# Minibinder design against 5-formyltetrahydrofolate cyclo-ligase

The target is 5-formyltetrahydrofolate cyclo-ligase from Staphylococcaceae, an enzyme of folate metabolism. Its binding site combines a lysine-bearing helix with several loops and short stretches of strand. The binder is a helical miniprotein of 66 residues. All structures and outcomes here are model predictions, and experiments might show something different.

Target sequence: MSKKELRQNMISILKNMDTDDKNAAADNITVHAKEYIASRGFKSVGIVLPMKIEYDTWKLIDELLAMDVEVYSPQCHYDDKSMTFHRLTSRDEVTTDEKNIPIPDTAAPVNNDVDLLIVPGLIFSPDGYRIGYGGGFYDRFLTNFGGSTASLIFSEQIGETIVMEHDLPVDALITDKEIFNVKEVRENEK

Starting binder sequence: QDAFELFLELYDRLVDKDFSDESIQDIRDALQSAAESNGISFDADDDDDDEEFDDYVDILVKAIIF

Modelled complex:
């Protein structure tokens, strides 16, 4: 299948998930993400503010704000496809950008070098490669990012991907079923 | 379903183009205009139709960014 067909199929799967099953799965993702962050000692996390059909990242953000973990959320710069991660301390500190995307207060402190970056995506291979929606902002950001990476996904989002030469995988897939430490798997296969 | 197929066509066009200058209202207008051109109606008084329309708009916006 082409990337186009793979994206379309996954969008359909996510849109048609049973609401109660999706909410239960999201609660499991939140539990696993907290375990992952705590066990690794991460003190700063970059994470996108929620959009529809995917895992609701407010669930994890609320938990992190109650812990001793700094939360940073992105502002997108559409002219050069870059991102700036700003400190988020409450849900009340959210505004919107020129495309009505939820963003943090842009006067808040910046940290693009967080300990853990939560990378969104639509389809993830079992070894951590992803197919995004097509915009490429995270692909650009990852080229110079040196921290740890993970994705918060429903297990339905694990599938075959089309890996291109310059694609960058994530270190972990945190799902409703379990945590896959996929960077370690790739390193052992070398 | 006809609405989902229309959405997929619009999504594909957005992925093929750099839509960095599009506003959320431009995206909403494009979806609405394409729906009208194909005889598809989102009933504004039906909450399920509003939620479906907003879901499509949200996915289209993600295509610009992600």
């Amino acid at each position: 299948m082409s990337k186009k067909e793979l994206r379309q199929n996954m969008i359909s799967i996510l849109k048609n998930m049973d609401t109660d099953d999706k909410n239960a799965a999201a609660d499991n993702i939140t539990v696993h993400a907290k375990e992952y962050i705590a066990s690794r000692g991460f003190k700063s996390v970059g994470i996108v503010l929620p959009m529809k059909i995917e895992y609701d990242t407010w669930k994890l953000i609320d938990e992190l704000l109650a812990m001793d973990v700094e939360v940073y959320s992105p502002q997108c710069h559409y002219d050069d496809k870059s991102m700036t991660f700003h400190r988020l301390t409450s849900r009340d500190e959210v505004t919107t950008d020129e495309k009505n995307i939820p963003i943090p207060d842009t006067a808040a402190p910046v940290n693009n070098d967080v300990d853990l970056l939560i990378v969104p995506g639509l389809i993830f291979s079992p070894d951590g490669y992803r197919i995004g929606y097509g915009g490429g902002f995270y692909d650009r950001f990852l080229t110079n990012f040196g921290g740890s990476t993970a994705s918060l996904i429903f297990s339905e989002q694990i599938g075959e991907t089309i890996v291109m030469e310059h694609d960058l995988p994530v270190d972990a897939l945190i799902t409703d079923k379990e945590i896959f430490n996929v960077k370690e798997v790739r390193e052992n296969e070398k | 379903q006809d609405a989902f197929e229309l959405f997929l066509e619009l999504y594909d066009r957005l992925v093929d183009k750099d839509f960095s200058d599009e506003s959320i209202q431009d995206i909403r207008d494009a979806l609405q205009s394409a729906a009208e051109s194909n005889g598809i109606s989102f009933d504004a008084d039906d909450d399920d139709d509003d939620e479906e329309f907003d879901d499509y708009v949200d996915i289209l916006v993600k295509a610009i960014i992600f």

Every substitution is in the binder. Each mutant is made from, and compared with, the working design, meaning the best one so far.

## The third helix and the loop leading into the second

The first mutant changes leucine 8 to histidine, serine 20 to tryptophan and lysine 62 to arginine, and is disfavored by the calculation. Originally, Leu8 rests on target Gln8, Ser20 touches target Tyr78 and Lys99, and Lys62 forms a salt bridge with target Glu54. The model cannot place the mutant reliably, so what becomes of these contacts is unknown.

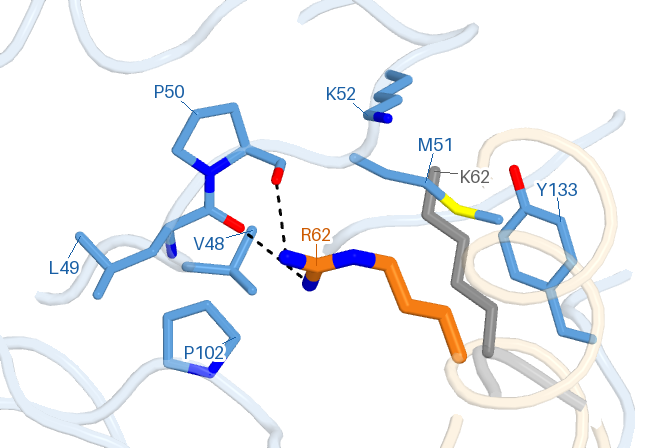
Lysine 62 to arginine near target Met51, Lys52 and Tyr133, with the old side chain gray, the new one orange and target residues blue. Dashes in these pictures mark polar contacts in a single prediction; the discussion ignores those that don't recur across predictions.

Glutamate 22 to tryptophan, aspartate 55 to glutamine and aspartate 58 to tyrosine together leave the prediction about level, and are not kept. The substitutions remove Asp55, which pairs with target Lys52, and Asp58, which hydrogen-bonds to that lysine's backbone. With the mutant's position uncertain, nothing shows why this costs so little.

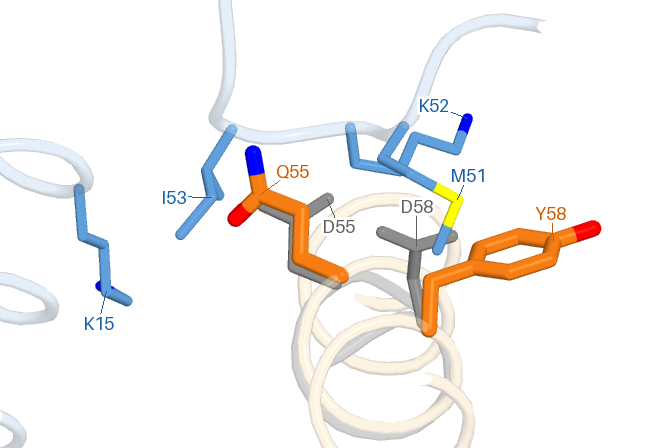
Aspartate 58 to tyrosine and aspartate 55 to glutamine, with target Lys15, Met51, Lys52 and Ile53.

Isoleucine 24 to arginine, on its own, is predicted to weaken binding. Ile24 lies against target Lys99 and Asn100. A positive charge beside a lysine could be unwelcome in this background, but no dependable pose supports that reading.

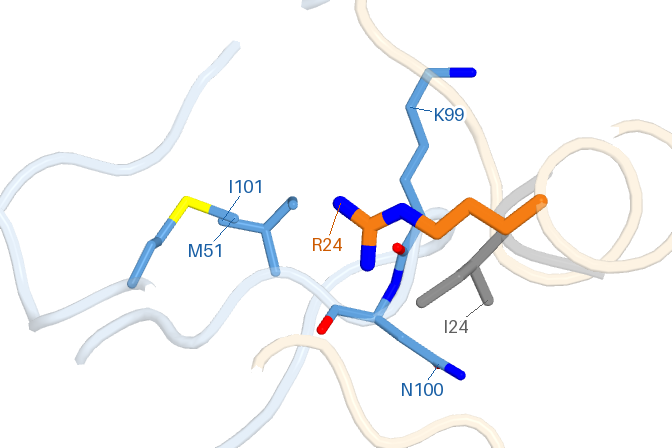
Isoleucine 24 to arginine, overlaid on the working design's pose, with target Lys99, Asn100 and Ile101.

With aspartate 12 to phenylalanine, lysine 62 to leucine and alanine 63 to glutamate, the modelled interaction gets weaker. The nonpolar replacements cannot make the salt bridges from Asp12 to target Lys4 and from Lys62 to target Glu54. That is a plausible cost, though the mutant's pose is unresolved.

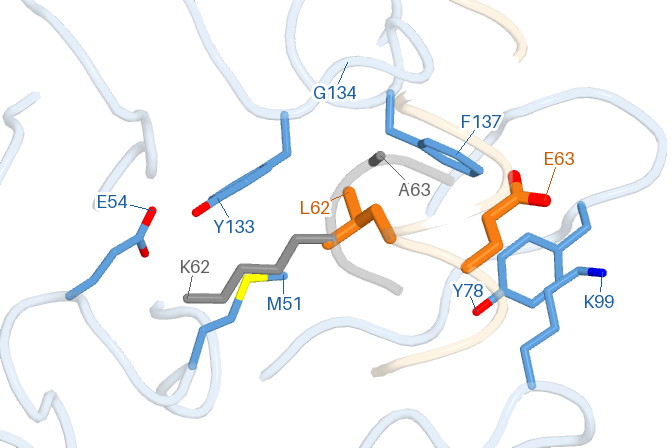
Lysine 62 to leucine and alanine 63 to glutamate, with target Glu54, Tyr133, Gly134 and Phe137.

The single substitution aspartate 58 to valine scores below the working design. Asp58 touches target Met51 and hydrogen-bonds to the backbone of target Lys52. Valine's side chain cannot make that bond, which may contribute, although its own contacts are uncertain.

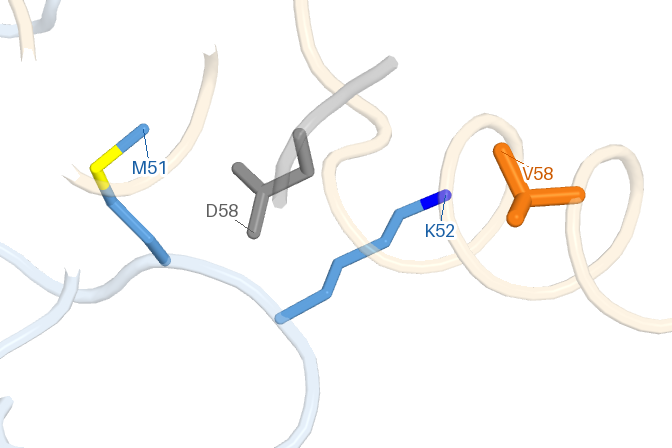
Aspartate 58 to valine, overlaid on the working design's pose, with target Met51 and Lys52.

Combining glutamate 22 to leucine, glutamate 51 to leucine and aspartate 58 to threonine makes little predicted difference, and the working design stays. Leu22 retains the backbone hydrogen bond to target Lys99. Leu51 settles against target Lys15, Lys52 and Ile53, where glutamate hardly reached, while Thr58 loses the aspartate's hydrogen bond and only grazes target Met51. The gains and losses may cancel.

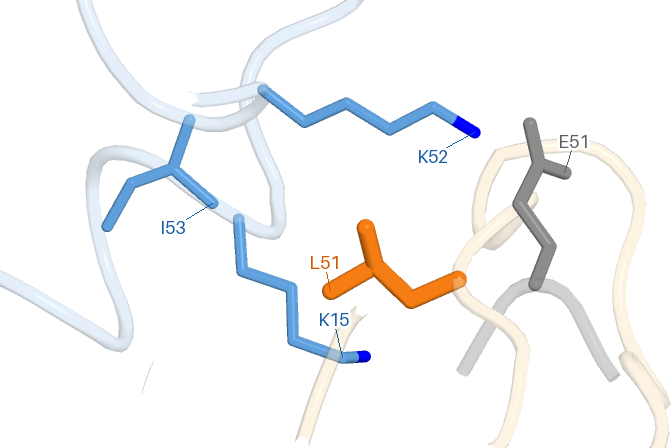
Glutamate 51 to leucine, with target Lys15, Lys52 and Ile53.

A mutant with aspartate 21 to methionine, aspartate 55 to asparagine and alanine 63 to leucine comes out behind in the prediction. Asparagine lacks the charge that pairs Asp55 with target Lys52, and leucine adds bulk where the binder's backbone bonds to target Gly135. Either might matter, but there is no reliable pose to check.

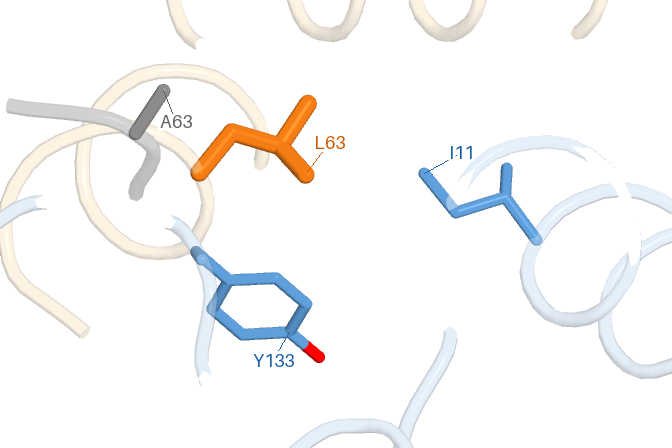
Alanine 63 to leucine, with target Ile11 and Tyr133.

Isoleucine 24 to arginine, aspartate 55 to tryptophan and isoleucine 65 to leucine are together predicted to strengthen binding, and this mutant becomes the working design. Trp55 gives up the salt bridge but spreads across target Ile11, Leu14, Lys15, Lys52 and Ile53, whose nonpolar groups suit a broad ring. Arg24 makes a backbone hydrogen bond with target Lys99 and touches Asn100 and Ile101. Leu65 keeps target Ile101 and trades Tyr78 and Phe137 for Lys99. Since Arg24 alone is disfavored, the gain probably depends on its companions, with Trp55 an attractive but unproven explanation.

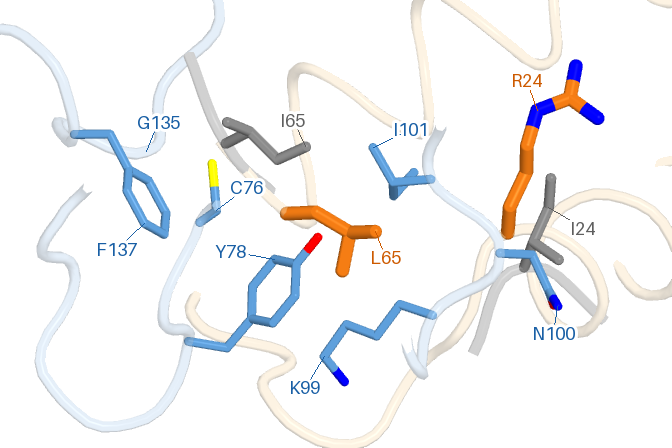
Isoleucine 65 to leucine and isoleucine 24 to arginine, with target Tyr78, Lys99, Asn100, Ile101 and Phe137.

## The first helix and the contacts around target Lys99

The next mutant carries phenylalanine 4 to leucine, tyrosine 11 to arginine and lysine 62 to leucine, and scores far below the working design. Phe4 and Tyr11 both cover target Ile11, and Lys62 pairs with target Glu54. Losing both rings and that salt bridge could explain the drop, though the new arrangement is undetermined.

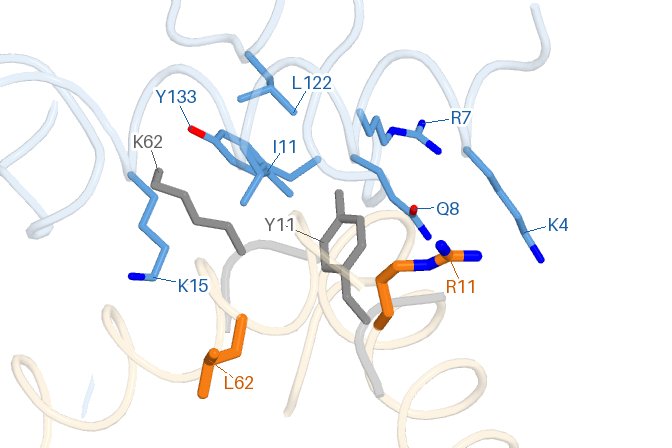
Lysine 62 to leucine and tyrosine 11 to arginine, overlaid on the working design's pose, with target Arg7, Ile11 and Tyr133.

Leucine 8 to phenylalanine, aspartate 16 to leucine and valine 61 to alanine are strongly disfavored by the calculation. Asp16 has no lasting target contact. Phenylalanine might crowd target Gln8, and alanine offers target Met51 less surface than valine, but without a trustworthy pose these remain guesses.

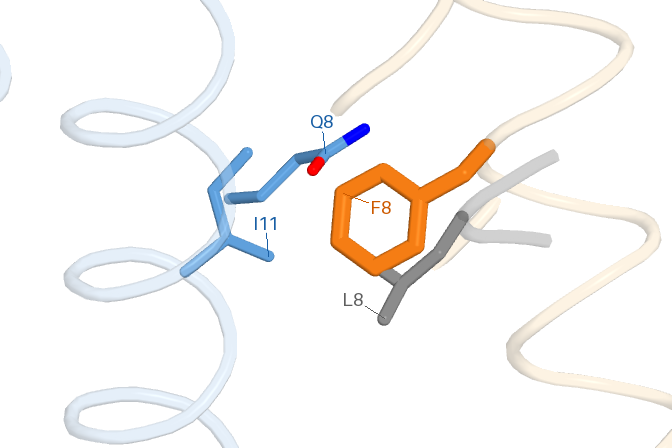
Leucine 8 to phenylalanine, with target Gln8 and Ile11.

The modelled interaction gets much weaker with tyrosine 11 to proline, valine 15 to lysine and arginine 24 to glutamine. Proline removes the ring lying on target Arg7 and Ile11 and tends to break helices. Lys15 brings positive charge to a binder position near target Arg7, and Gln24 shortens a side chain touching target Asn100 and Ile101. The model finds no clear placement for this mutant.

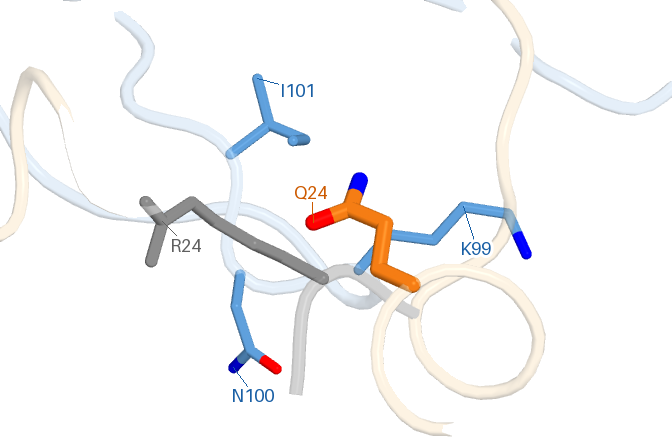
Arginine 24 to glutamine, overlaid on the working design's pose, with target Lys99, Asn100 and Ile101.

Glutamate 22 to leucine, this time alone, comes out ahead in the prediction and joins the working design. Both residues hydrogen-bond to target Lys99 through the backbone, so the contacts do not explain the gain.

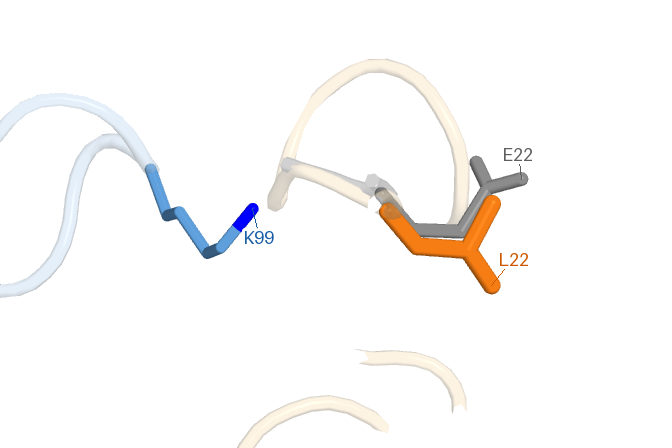
Glutamate 22 to leucine, with target Lys99.

Tyrosine 11 to histidine, serine 20 to arginine and glutamate 52 to arginine are predicted to weaken binding sharply. Histidine is smaller than Tyr11, which covers target Ile11 and hydrogen-bonds to the backbone of target Tyr133. The arginines replace residues near target Lys99 and Lys15, where repulsion is conceivable. The mutant's actual contacts cannot be established.

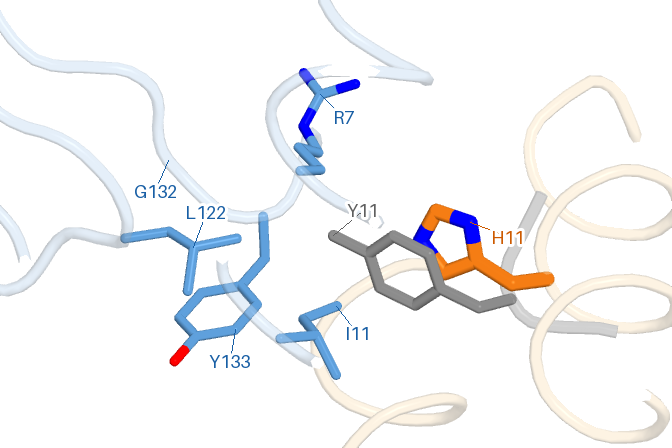
Tyrosine 11 to histidine, with target Arg7, Ile11, Gly132 and Tyr133.

## The surface around target Ile11, Ile53 and Tyr133

With leucine 14 to isoleucine, glutamine 25 to asparagine and isoleucine 59 to methionine, the mutant scores far above the working design and replaces it. Asn25 hydrogen-bonds to target Asn100, which glutamine only brushed. Met59 keeps target Ile11 and exchanges Ile53 for Tyr133, a flexible sulfur-containing chain being a good partner for an aromatic ring. Position 14 has no steady target contact either way. Elsewhere, Asp58 gains a hydrogen bond to the backbone of target Ile53, while Leu22 loses its bond to target Lys99. No single substitution can be credited.

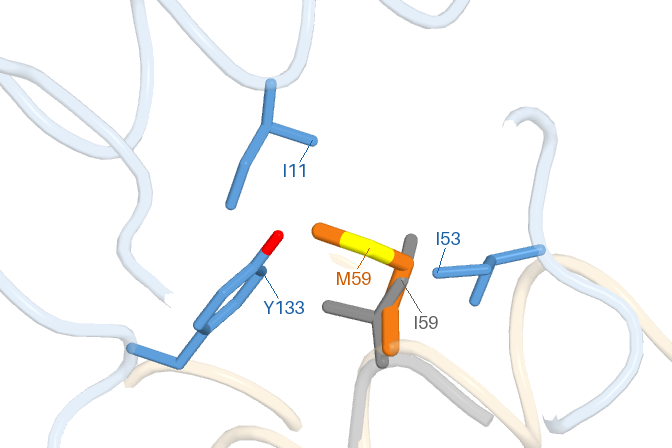
Isoleucine 59 to methionine, with target Ile11, Ile53 and Tyr133.

Aspartate 12 to serine, phenylalanine 19 to leucine and aspartate 58 to valine come out far behind in the prediction. Ser12 still touches target Lys4 but loses the salt bridge, along with the hydrogen bond to target Gln8. Val58 rests on target Met51 and Ile53 without the aspartate's bonds to the backbone. Position 19 makes no steady target contact. The binder shifts, suggesting that the two aspartates help hold it in register.

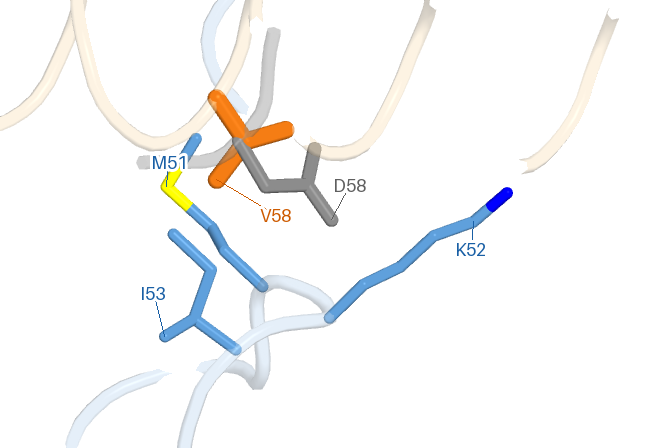
Aspartate 58 to valine, with target Met51, Lys52 and Ile53.

The calculation strongly disfavors glutamate 52 to methionine, tyrosine 56 to arginine and lysine 62 to arginine. Met52 still lies against target Lys15, but Arg56 puts a like charge beside that lysine where tyrosine had packed. Arg62 gains a salt bridge to target Glu54 and a hydrogen bond to the backbone of target Leu49, while Asp58 loses its bond to target Ile53. Removing an acid and adding a base next to target Lys15 may outweigh the new contacts.

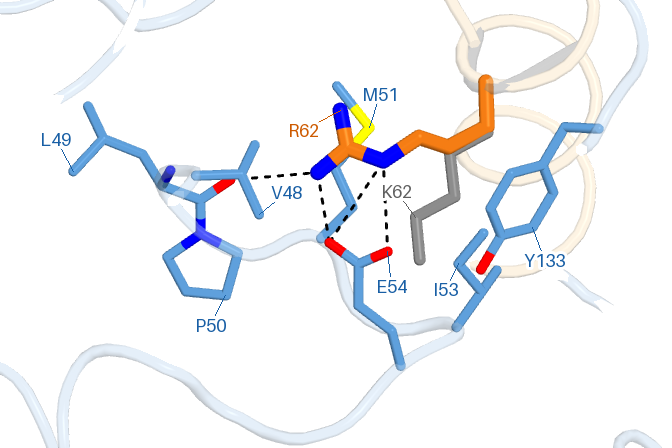
Lysine 62 to arginine, with target Leu49, Met51, Ile53, Glu54 and Tyr133.

Aspartate 2 to threonine, alanine 35 to isoleucine and aspartate 58 to valine make the modelled interaction weaker. Positions 2 and 35 have no steady target contact before or after. Val58 again trades hydrogen bonds to the backbone of target Lys52 and Ile53 for nonpolar contact, making it the likeliest cause, consistent with its result alone.

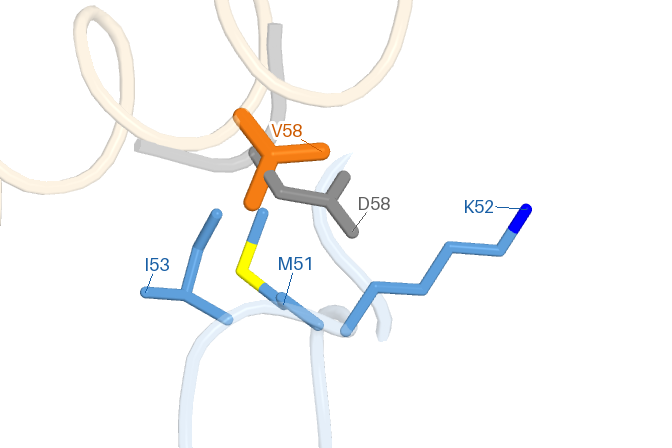
Aspartate 58 to valine, beside target Met51, Lys52 and Ile53.

Tyrosine 11 to tryptophan, aspartate 12 to glutamate and tryptophan 55 to tyrosine are predicted to weaken binding greatly. Trp11 stays on target Ile11 but loses the hydrogen bond to target Tyr133. Glu12, despite its charge, no longer bonds to target Lys4 or Gln8. Tyr55 touches target Lys15 and Ile53 but gives up Ile11, Leu14 and a hydrogen bond to Glu54. Exact shape and reach seem to matter beyond chemical class.

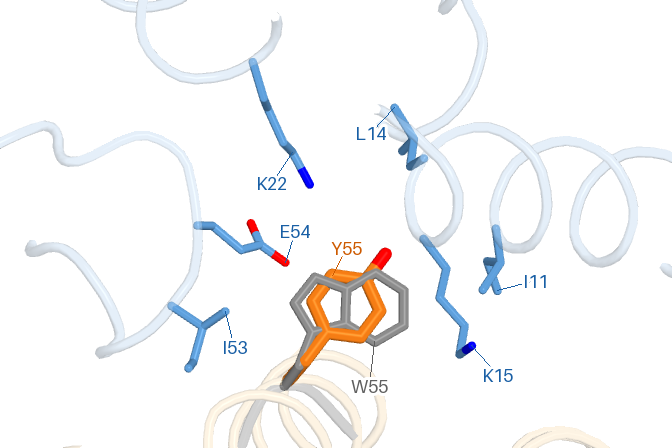
Tryptophan 55 to tyrosine, with target Ile11, Leu14, Lys15, Ile53 and Glu54.

## What the predictions favor at this site

The best design carries Ile14, Leu22, Arg24, Asn25, Trp55, Met59 and Leu65. It scores far above the starting binder, and its interface is modelled with confidence.

Final binder sequence: QDAFELFLELYDRIVDKDFSDLSRNDIRDALQSAAESNGISFDADDDDDDEEFDWYVDMLVKAILF

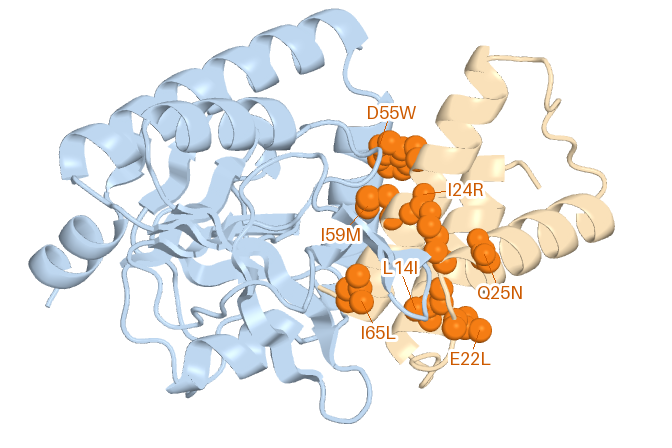
The whole final complex, with the target pale blue, the binder pale orange and side chains that differ from the start as orange spheres.

The predictions favor large nonpolar side chains around target Ile11, Leu14 and Tyr133, supplied by binder Phe4, Phe7, Leu8, Tyr11, Trp55 and Met59. Binder Leu65 covers target Tyr78 and Ile101, and Phe66, never varied, sits among target Val48, Pro120, Tyr133 and Tyr138.

Well-placed polar groups complete the modelled interface. Binder Asp12 meets target Lys4 and Gln8, Asp58 bonds to the backbone of target Lys52 and Ile53, and Asn25 bonds to target Asn100. The binder's own backbone holds target Lys99 through positions 20, 21 and 24, and the target's Tyr133 to Phe137 stretch through positions 63, 65 and 66.

The calculations argue against valine at binder position 58 and, more tentatively, against positive charge beside target Lys15. Every mutant replacing binder Tyr11, Asp12 or Lys62 also comes out behind, although each carries other substitutions. The clearest single-substitution evidence favors aspartate over valine at 58 and leucine over glutamate at 22.